# Designing an antibody Fv against a DUF3253 protein

The target is a DUF3253 domain-containing protein from Fulvivirga sedimenti.

Target sequence: MIAADQIKSAILAMGKRKGLNSPFPLSDVAKELDPVNWEELMEPVNLVAEVLIMQGYIKKEGDFIALMVGKEKYP

Starting Fv, numbered sequentially along each chain: VH: EVKLVESGGGLGQPGGSLRLSCATSGFKFSTYPLNWARQPPGKALEWLGFIFDLLGDTTTEYSASVKGRFTISRDNSQGILYLQMNTLRAEDSATYYCARTSKLRFDYWGQGTSVTVSS VL: DVLMTQTPLSLPVSLGDQASISCRFSQSLEDDGFNDFREWYLQKSGQSPKLLIYKISNRASGVPDRFSGSGSGTDFTLKISRVEAEDLGVYYCFQRYRAQFTFGGGTKLEIK

Predicted complex (target, then binder):
């Protein structure tokens, strides 16, 4: 079982690596966390992403996300 | 069906405390962010904060107006959302609502509970 | 802080009239095409708010098609093509930007 903190960290770390102008699909995060069973992670990854949107850390259009401006420096 | 019912409102004193509850039913409590908002008499709605528990982790956010004074918590076994209101001020007088977030919007609201903080 | 100006504050109408309510943000939001959390809520007397419109122009379930939303830039508008008695109440616009959740000041739709 993967913790929500691990999912949050993976999303934010990928956003930091990609930068503000390279949106990425949430499935890339799931595949990085579990390349074999990543489809089973999509529901919790989507839920964590929704919370990160509510907190103002990320933005989302369709299936693609990026960090919000100013959050690319988040540790 | 989906239902949210607030309770615990009443008369408070400046500097005092009150605890509000929001009883929920008709949905899987743990899969939705839950929010508090308030509305002073004759004034606009104000969002106060949300809580979301996922996979054993708890996330909260608060508006600047209540951060440090109010705490949102939840009892997952009973499906109850709480608002602990400390250091009450006269400007905290309002009707308090709980609301569920689904797909990043407030789709269901409770009927509200009234709080009056005497001056 | 993002402030929202909702106009008018009071909108007296006759049943069957068209009605238009507007909201404007105090500052330009980042326009990246990602965030469209502009919404409208209706609060009838003694009741809690009810979602009418989300993502600028999408009607919530059960909302009649006489309600429509539009918007661009810092502005968005709710229109009611033919006001019915059940439409009376206070309308609130709503926007979320980052962790700032903001309601407009409200528009009371009432009979002349």
């Amino acid at each position: 079982m993967i913790a929500a903190d691990q999912i949050k960290s993976a999303i934010l770390a990928m956003g930091k690596r990609k930068g503000l102008n390279s949106p990425f699909p949430l499935s890339d995060v799931a595949k990085e966390l579990d390349p074999v069973n990543w489809e089973e992670l999509m529901e919790p990854v989507n839920l964590v992403a929704e919370v990160l949107i509510m907190q103002g850390y990320i933005k989302k259009e369709g299936d693609f996300i990026a960090l919000m401006v100013g959050k690319e420096k988040y540790p | 069906e989906v239902k949210l019912v607030e309770s615990g409102g009443g008369l408070g004193q400046p500097g005092g405390s009150l605890r509000l509850s929001c009883a929920t039913s008709g949905f899987k409590f743990s899969t939705y962010p839950l929010n508090w908002a308030r509305q002073p008499p004759g004034k606009a709605l104000e969002w106060l904060g949300f809580i979301f528990d996922l996979l054993g982790d708890t996330t909260t956010e608060y508006s600047a107006s209540v951060k440090g004074r109010f705490t949102i918590s939840r009892d997952n076994s009973q499906g109850i959302l709480y608002l602990q209101m400390n250091t009450l001020r006269a400007e905290d007088s309002a009707t308090y609502y709980c609301a569920r977030t689904s797909k990043l919007r407030f789709d269901y609201w409770g009927q509200g509970t009234s709080v009056t903080v005497s001056s | 802080d993002v402030l929202m100006t909702q106009t008018p504050l009071s909108l007296p109408v006759s049943l069957g009239d068209q009605a238009s309510i507007s909201c404007r943000f105090s500052q330009s939001l980042e326009d990246d095409g990602f965030n469209d959390f502009r919404e409208w809520y209706l609060q009838k007397s003694g009741q809690s708010p009810k979602l009418l419109i989300y993502k600028i122009s999408n009607r919530a379930s059960g909302v009649p098609d006489r309600f429509s939303g539009s918007g661009s830039g810092t502005d968005f508008t709710l229109k009611i093509s033919r006001v019915e008695a059940e439409d009376l109440g206070v309308y609130y616009c709503f926007q979320r930007y980052r962790a700032q959740f903001t309601f407009g000041g409200g528009t009371k739709l009432e009979i002349k």

All structures here are computed models, and the binding effects are predicted from them rather than measured.

## Variant 1: VL p.Phe34Tyr/p.Phe101Pro

Would the starting Fv bind better or worse after these mutations?

Prediction: Neither, it should be similar. In CDR-L1, Tyr34 keeps the packing against target Pro23 and Lys59 to Glu61, adding Phe64 and backbone hydrogen bonds. In CDR-L3, Pro101 gives up target Met54, and VL Arg98 loses its contacts too. Gains and losses may cancel, and the starting design remains the incumbent.

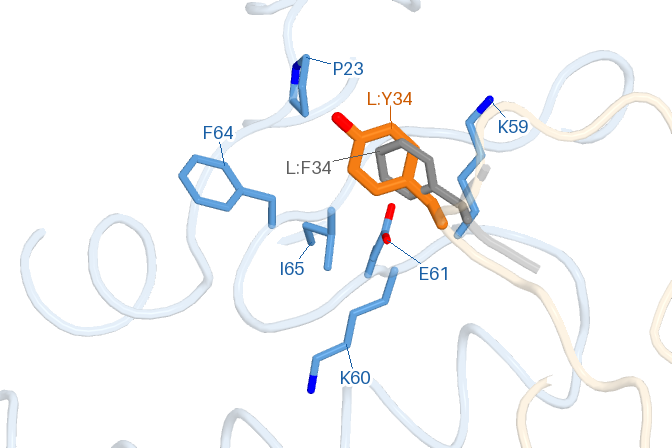
VL p.Phe34Tyr near target Pro23 and Phe64, with the old side chain gray, the new one orange and target residues blue. Here and below, any dashes link polar atoms that lie close in one sampled model; some don't hold up in repeat predictions, and the text doesn't count them.

## Variant 2: VL p.Arg96Lys/p.Tyr97Phe

Should this variant be considered a downgrade from the incumbent?

Prediction: No, essentially a lateral move. VL Lys96 preserves the positive charge and the hydrogen bond to the target Ile53 backbone, while its packing moves to Met54. VL Tyr97 only grazes target Met68, so phenylalanine has little to lose. The incumbent stays.

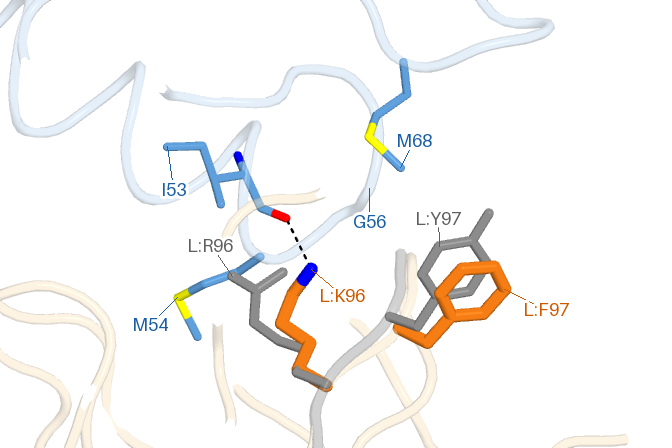
VL p.Arg96Lys/p.Tyr97Phe near target Ile53, Met54 and Met68.

## Variant 3: VL p.Phe34Ser/p.Arg96Ile

Up, down or flat: how does this variant affect binding?

Prediction: Up. Small VL Ser34 retains only target Glu61, and VL Ile96 loses the hydrogen bond to target Ile53, merely brushing Met54. These reduced contacts do not explain the gain. Both mutations enter the new incumbent.

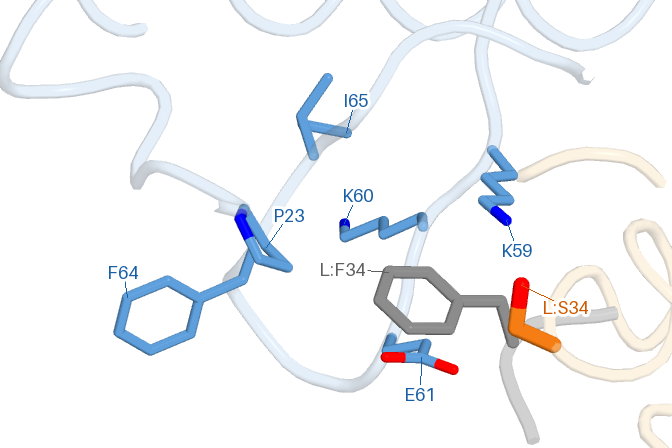
VL p.Phe34Ser near target Pro23 and Lys59 to Glu61.

## Variant 4: VH p.Phe52Trp / VL p.Phe101Val

Would the Fv bind better or worse with this pair?

Prediction: Far worse, apparently. In the incumbent, VH Phe52 lies against target Leu47 and Val51, and VL Phe101 against target Met54. Resizing them may spoil the fit to this hydrophobic helix, but the variant cannot be placed reliably, so its contacts are unknown. Neither mutation is kept.

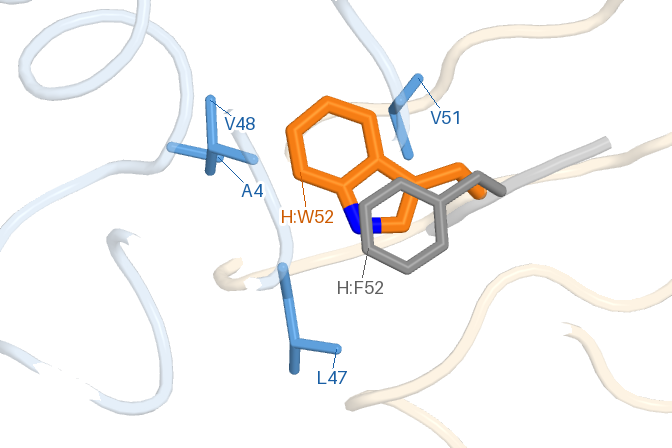
VH p.Phe52Trp near target Leu47, Val48 and Val51.

## Variant 5: VH p.Phe52Leu / VL p.Phe37Leu/p.Ile96Ser/p.Phe101Trp

Is this combination a downgrade from the incumbent?

Prediction: Yes, a large one. VH Leu52 keeps target Val51 but loses Leu47, and VL Ser96 finds no stable partner. VL Leu37 and Trp101 still meet target Ile53 and Met54, respectively. Poorer hydrophobic coverage of the helix is plausible, although no single mutation can be blamed. The incumbent stays.

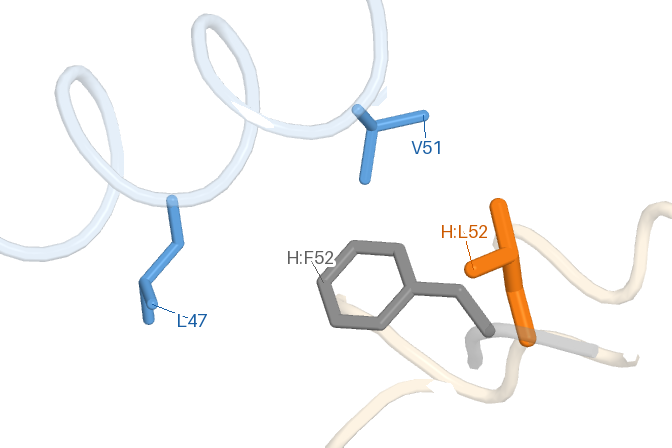
VH p.Phe52Leu beside target Leu47 and Val51.

## Variant 6: VH p.Leu54Phe / VL p.Phe37Tyr

Does binding go up, go down or stay flat?

Prediction: Up. In CDR-H2, Phe54 keeps target Pro44 and Leu47 and exchanges Ala4 for Val48, while neighbouring VH Leu55 gains packing and a backbone hydrogen bond with target Ala4. The broad ring may suit this nonpolar patch, though VL Tyr37, still against target Ile53, could also contribute. Both mutations carry forward.

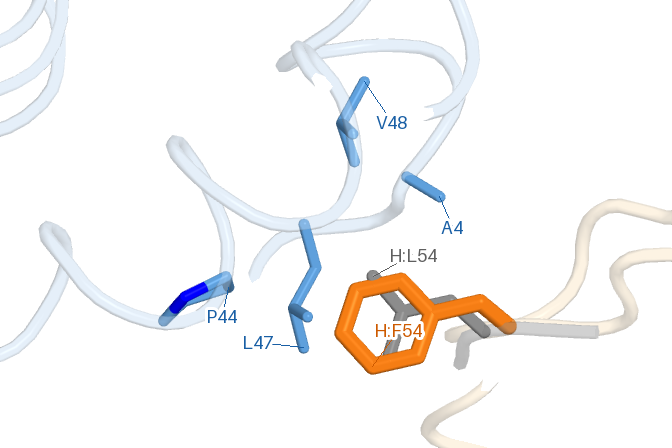
VH p.Leu54Phe among target Ala4, Pro44, Leu47 and Val48.

## Variant 7: VH p.Asp57Ser/p.Lys103Gln / VL p.Ser34Phe/p.Ala99Gly

Would the Fv bind better or worse after these four mutations?

Prediction: Better. VH Asp57 sits near another negative charge, target Asp5, and serine replaces that likely repulsion with a hydrogen bond. Restored VL Phe34 again covers target Pro23 and Lys59 to Glu61. VH Gln103, like the lysine, only skims target Glu50, and VL Gly99 loosens contact with target Gln55. The individual contributions are unresolved, and the whole set joins the incumbent.

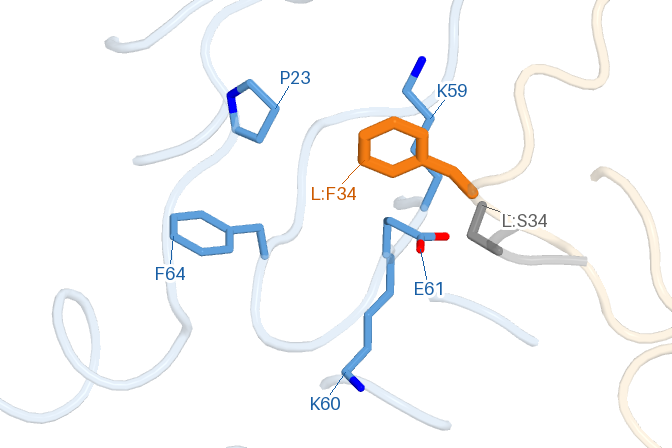
VL p.Ser34Phe near target Pro23 and Lys59 to Glu61, with the old binder overlaid on the new pose.

## Variant 8: VH p.Ser57Lys / VL p.Asp32Asn/p.Ile96Val/p.Arg98Pro

Should we count this variant as a downgrade?

Prediction: Yes, a severe one. VH Lys57 forms a salt bridge with target Asp5 but approaches the target's positive Lys8. Neutral VL Asn32 loses a salt bridge to target Lys59, and VL Val96 remains peripheral. VL Pro98, which cannot donate a hydrogen bond, loses the one to the target Val69 backbone. These polar costs may add up, and the incumbent stands.

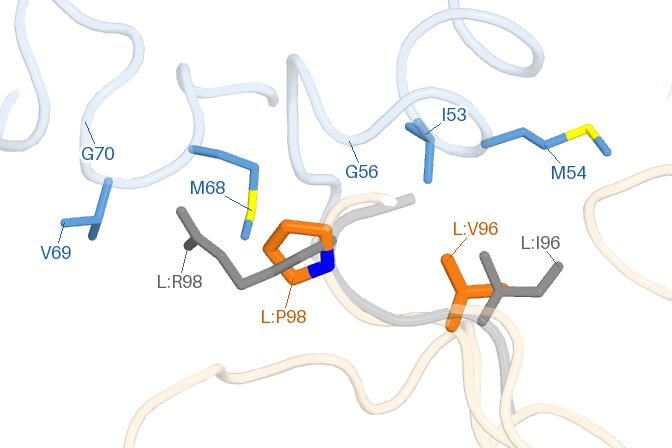
VL p.Ile96Val/p.Arg98Pro near target Ile53, Met68 and Val69.

## Variant 9: VH p.Asn35Met/p.Phe52Leu / VL p.Gly33Pro/p.Arg98Tyr

Up, down or flat: where does binding go?

Prediction: Down. VH Met35 loses a marginal contact with target Met54, but VH Leu52 adds target Leu47 and VL Pro33 settles against target Glu61. VL Tyr98 keeps arginine's contacts and adds target Lys71. The added contacts leave the decline unexplained, and the variant is dropped.

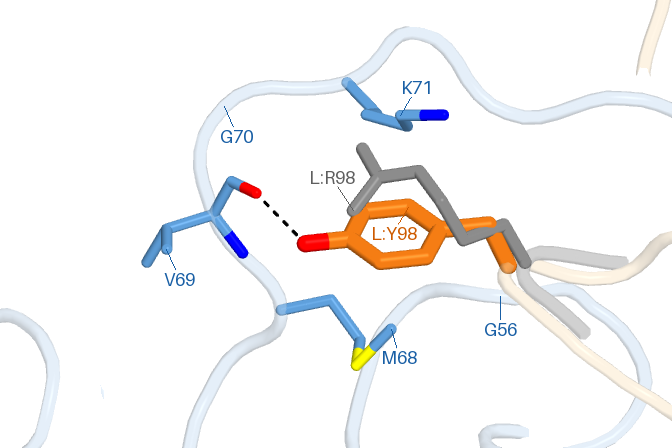
VL p.Arg98Tyr near target Met68, Val69 and Lys71.

## Variant 10: VH p.Leu55Phe/p.Gln103Tyr / VL p.Asn35Leu/p.Arg98Lys

Would this Fv bind better or worse than the incumbent?

Prediction: Worse, apparently. VH Phe55 moves to target Met1, giving up Ala3, Ala4 and the backbone hydrogen bond, which may be the cost. VH Tyr103 stays peripheral, VL Leu35 meets target Glu61, and VL Lys98 preserves arginine's contacts. None is kept.

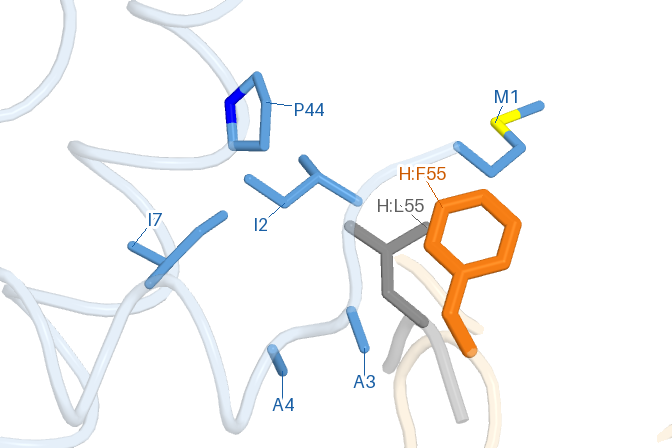
VH p.Leu55Phe near target Met1, Ala3 and Ala4.

## Variant 11: VH p.Phe54Leu / VL p.Gly99Leu

Does this pair amount to a downgrade?

Prediction: Yes, a downgrade. VH Leu54 leaves target Pro44, Leu47 and Val48 for Ala4, and VH Leu55 loses its hold on that alanine. VL Leu99 gains packing against target Gln55 and a backbone hydrogen bond with Met54, seemingly without compensating. The incumbent stays.

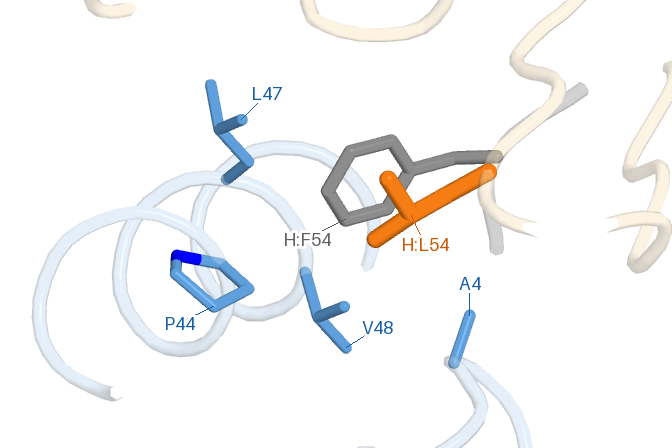
VH p.Phe54Leu among target Ala4, Pro44, Leu47 and Val48.

## Variant 12: VH p.Thr31Lys/p.Pro33Val

Is the effect on binding up, down or flat?

Prediction: Flat. In CDR-H1, Val33 rests on target Met54 as proline does, while VH Lys31 trades a faint contact with target Leu47 for a salt bridge to Glu43. Such a charge pair may gain little over interacting with water. The incumbent is unchanged.

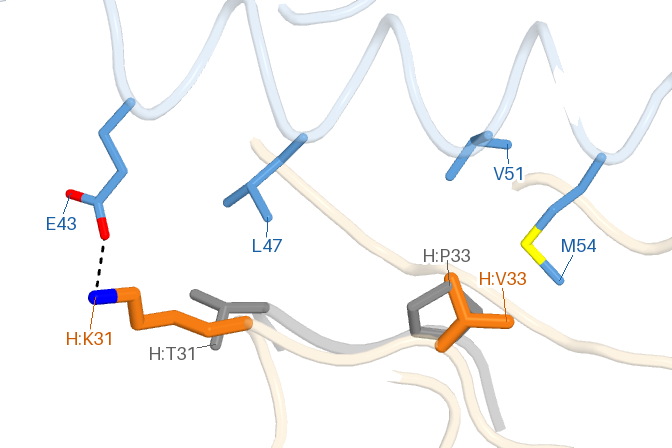
VH p.Thr31Lys/p.Pro33Val near target Glu43, Leu47 and Met54.

## Variant 13: VH p.Phe54Leu / VL p.Asp32Phe

Would the Fv bind better or worse after these mutations?

Prediction: Worse, apparently. VH Leu54 only grazes the patch that phenylalanine covers, and VH Leu55 again loses its hydrogen bond to target Ala4. VL Phe32 forfeits the salt bridge to target Lys59 with little packing in return. Either mutation could matter, and neither is kept.

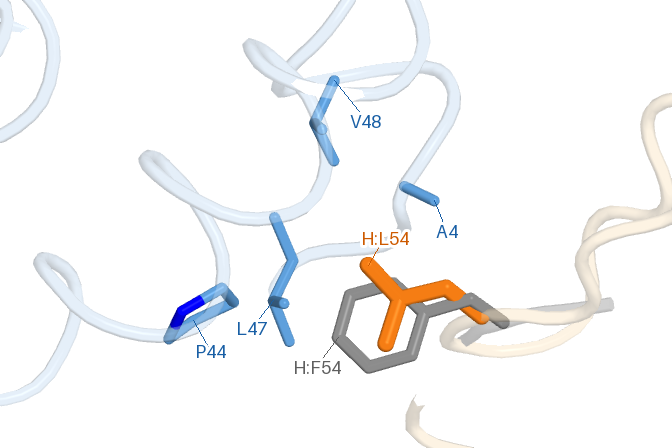
VH p.Phe54Leu beside target Ala4, Pro44, Leu47 and Val48.

## Variant 14: VH p.Leu104Phe / VL p.Tyr37Met

Should this variant be regarded as a downgrade?

Prediction: No, essentially a lateral move. In CDR-H3, Phe104 retains target Glu50, Ile53 and Met54, and VL Met37 retains target Ile53, suggesting some freedom in hydrophobic shape. VH Thr59 loses its packing and VL Asp32 its salt bridge without a clear net cost. The incumbent stays.

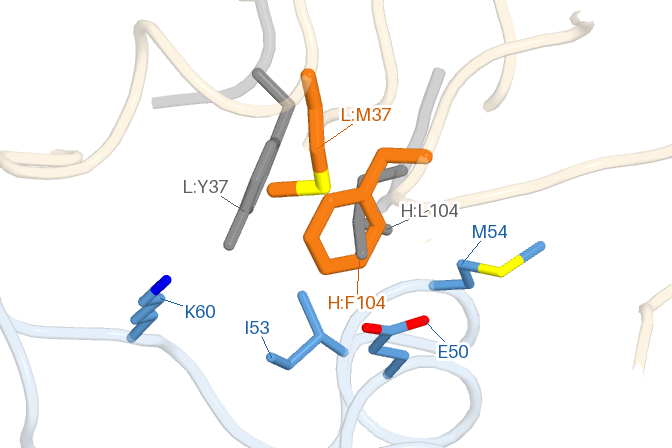
VH p.Leu104Phe / VL p.Tyr37Met near target Glu50, Ile53 and Met54.

## Variant 15: VH p.Thr31Arg / VL p.Gly99Ser

Up, down or flat: how does binding respond?

Prediction: Flat. VH Arg31 forms a salt bridge with target Glu43, and VL Ser99 makes fuller contact with target Gln55 than glycine does. As with lysine, pairing with Glu43 brings no evident benefit. Neither mutation carries forward.

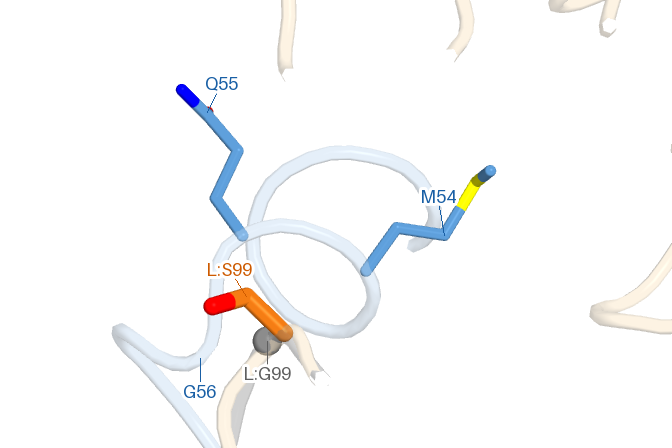
VL p.Gly99Ser beside target Met54, Gln55 and Gly56.

## Variant 16: VH p.Phe54Leu/p.Leu104Trp

Would the Fv bind better or worse with these mutations?

Prediction: Far worse, apparently. VH Leu54 loses target Pro44, and VH Trp104 keeps target Met54 but loses Glu50 and Ile53. The binder shifts, with VH Pro33 leaving target Met54 and VH Phe50 leaving target Val51. The drop exceeds those of the other VH Leu54 reversions, suggesting that tryptophan is too bulky here. The incumbent stands.

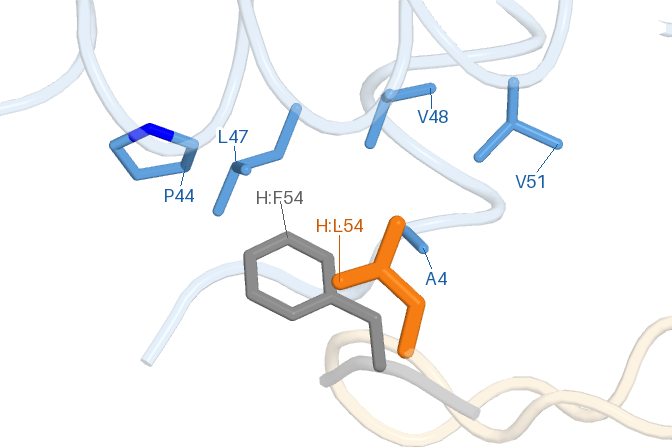
VH p.Phe54Leu near target Pro44, Leu47, Val48 and Val51.

## The final design

Variant 7 is the best overall and is predicted to bind far better than the start. It carries VH p.Leu54Phe/p.Asp57Ser/p.Lys103Gln and VL p.Phe37Tyr/p.Arg96Ile/p.Ala99Gly, with VL Phe34 restored.

Final sequences: VH: EVKLVESGGGLGQPGGSLRLSCATSGFKFSTYPLNWARQPPGKALEWLGFIFDFLGSTTTEYSASVKGRFTISRDNSQGILYLQMNTLRAEDSATYYCARTSQLRFDYWGQGTSVTVSS VL: DVLMTQTPLSLPVSLGDQASISCRFSQSLEDDGFNDYREWYLQKSGQSPKLLIYKISNRASGVPDRFSGSGSGTDFTLKISRVEAEDLGVYYCFQIYRGQFTFGGGTKLEIK

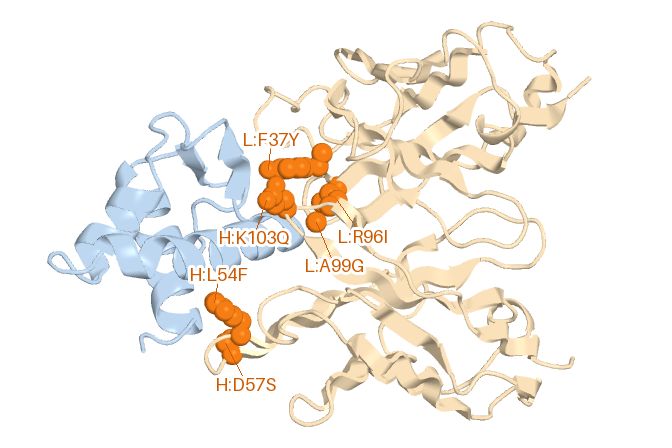
The final complex, with the target pale blue, the binder pale orange and side chains that differ from the start as orange spheres.

## What this target wants from a binder

The predictions favor hydrophobic coverage of the target helix from Pro44 to Met54. VH Phe54 covers one end, VH Phe50 and Phe52 meet target Val51, and VH Pro33 and Leu104 join VL Tyr37 and Phe101 around target Ile53 and Met54. Beyond the helix, VL Phe34 covers the target strand at Lys59 to Glu61, although serine there also appears in an improved variant.

Polar contacts surround this core. The favored design hydrogen-bonds the VH Leu55 backbone to target Ala4, small neutral VH Ser57 to target Asp5, VH Glu61 to target Gln55 and VL Arg98 to target Val69, while acidic VL Asp32 pairs with target Lys59.

Because every variant combines mutations, these preferences are inferences. The predictions discourage replacing phenylalanine at VH 52 or 54, enlarging VH Leu55, placing a charge at VH 57 or putting tryptophan at VH 104. Extra contacts alone, including a salt bridge to target Glu43, do not reliably improve predicted binding.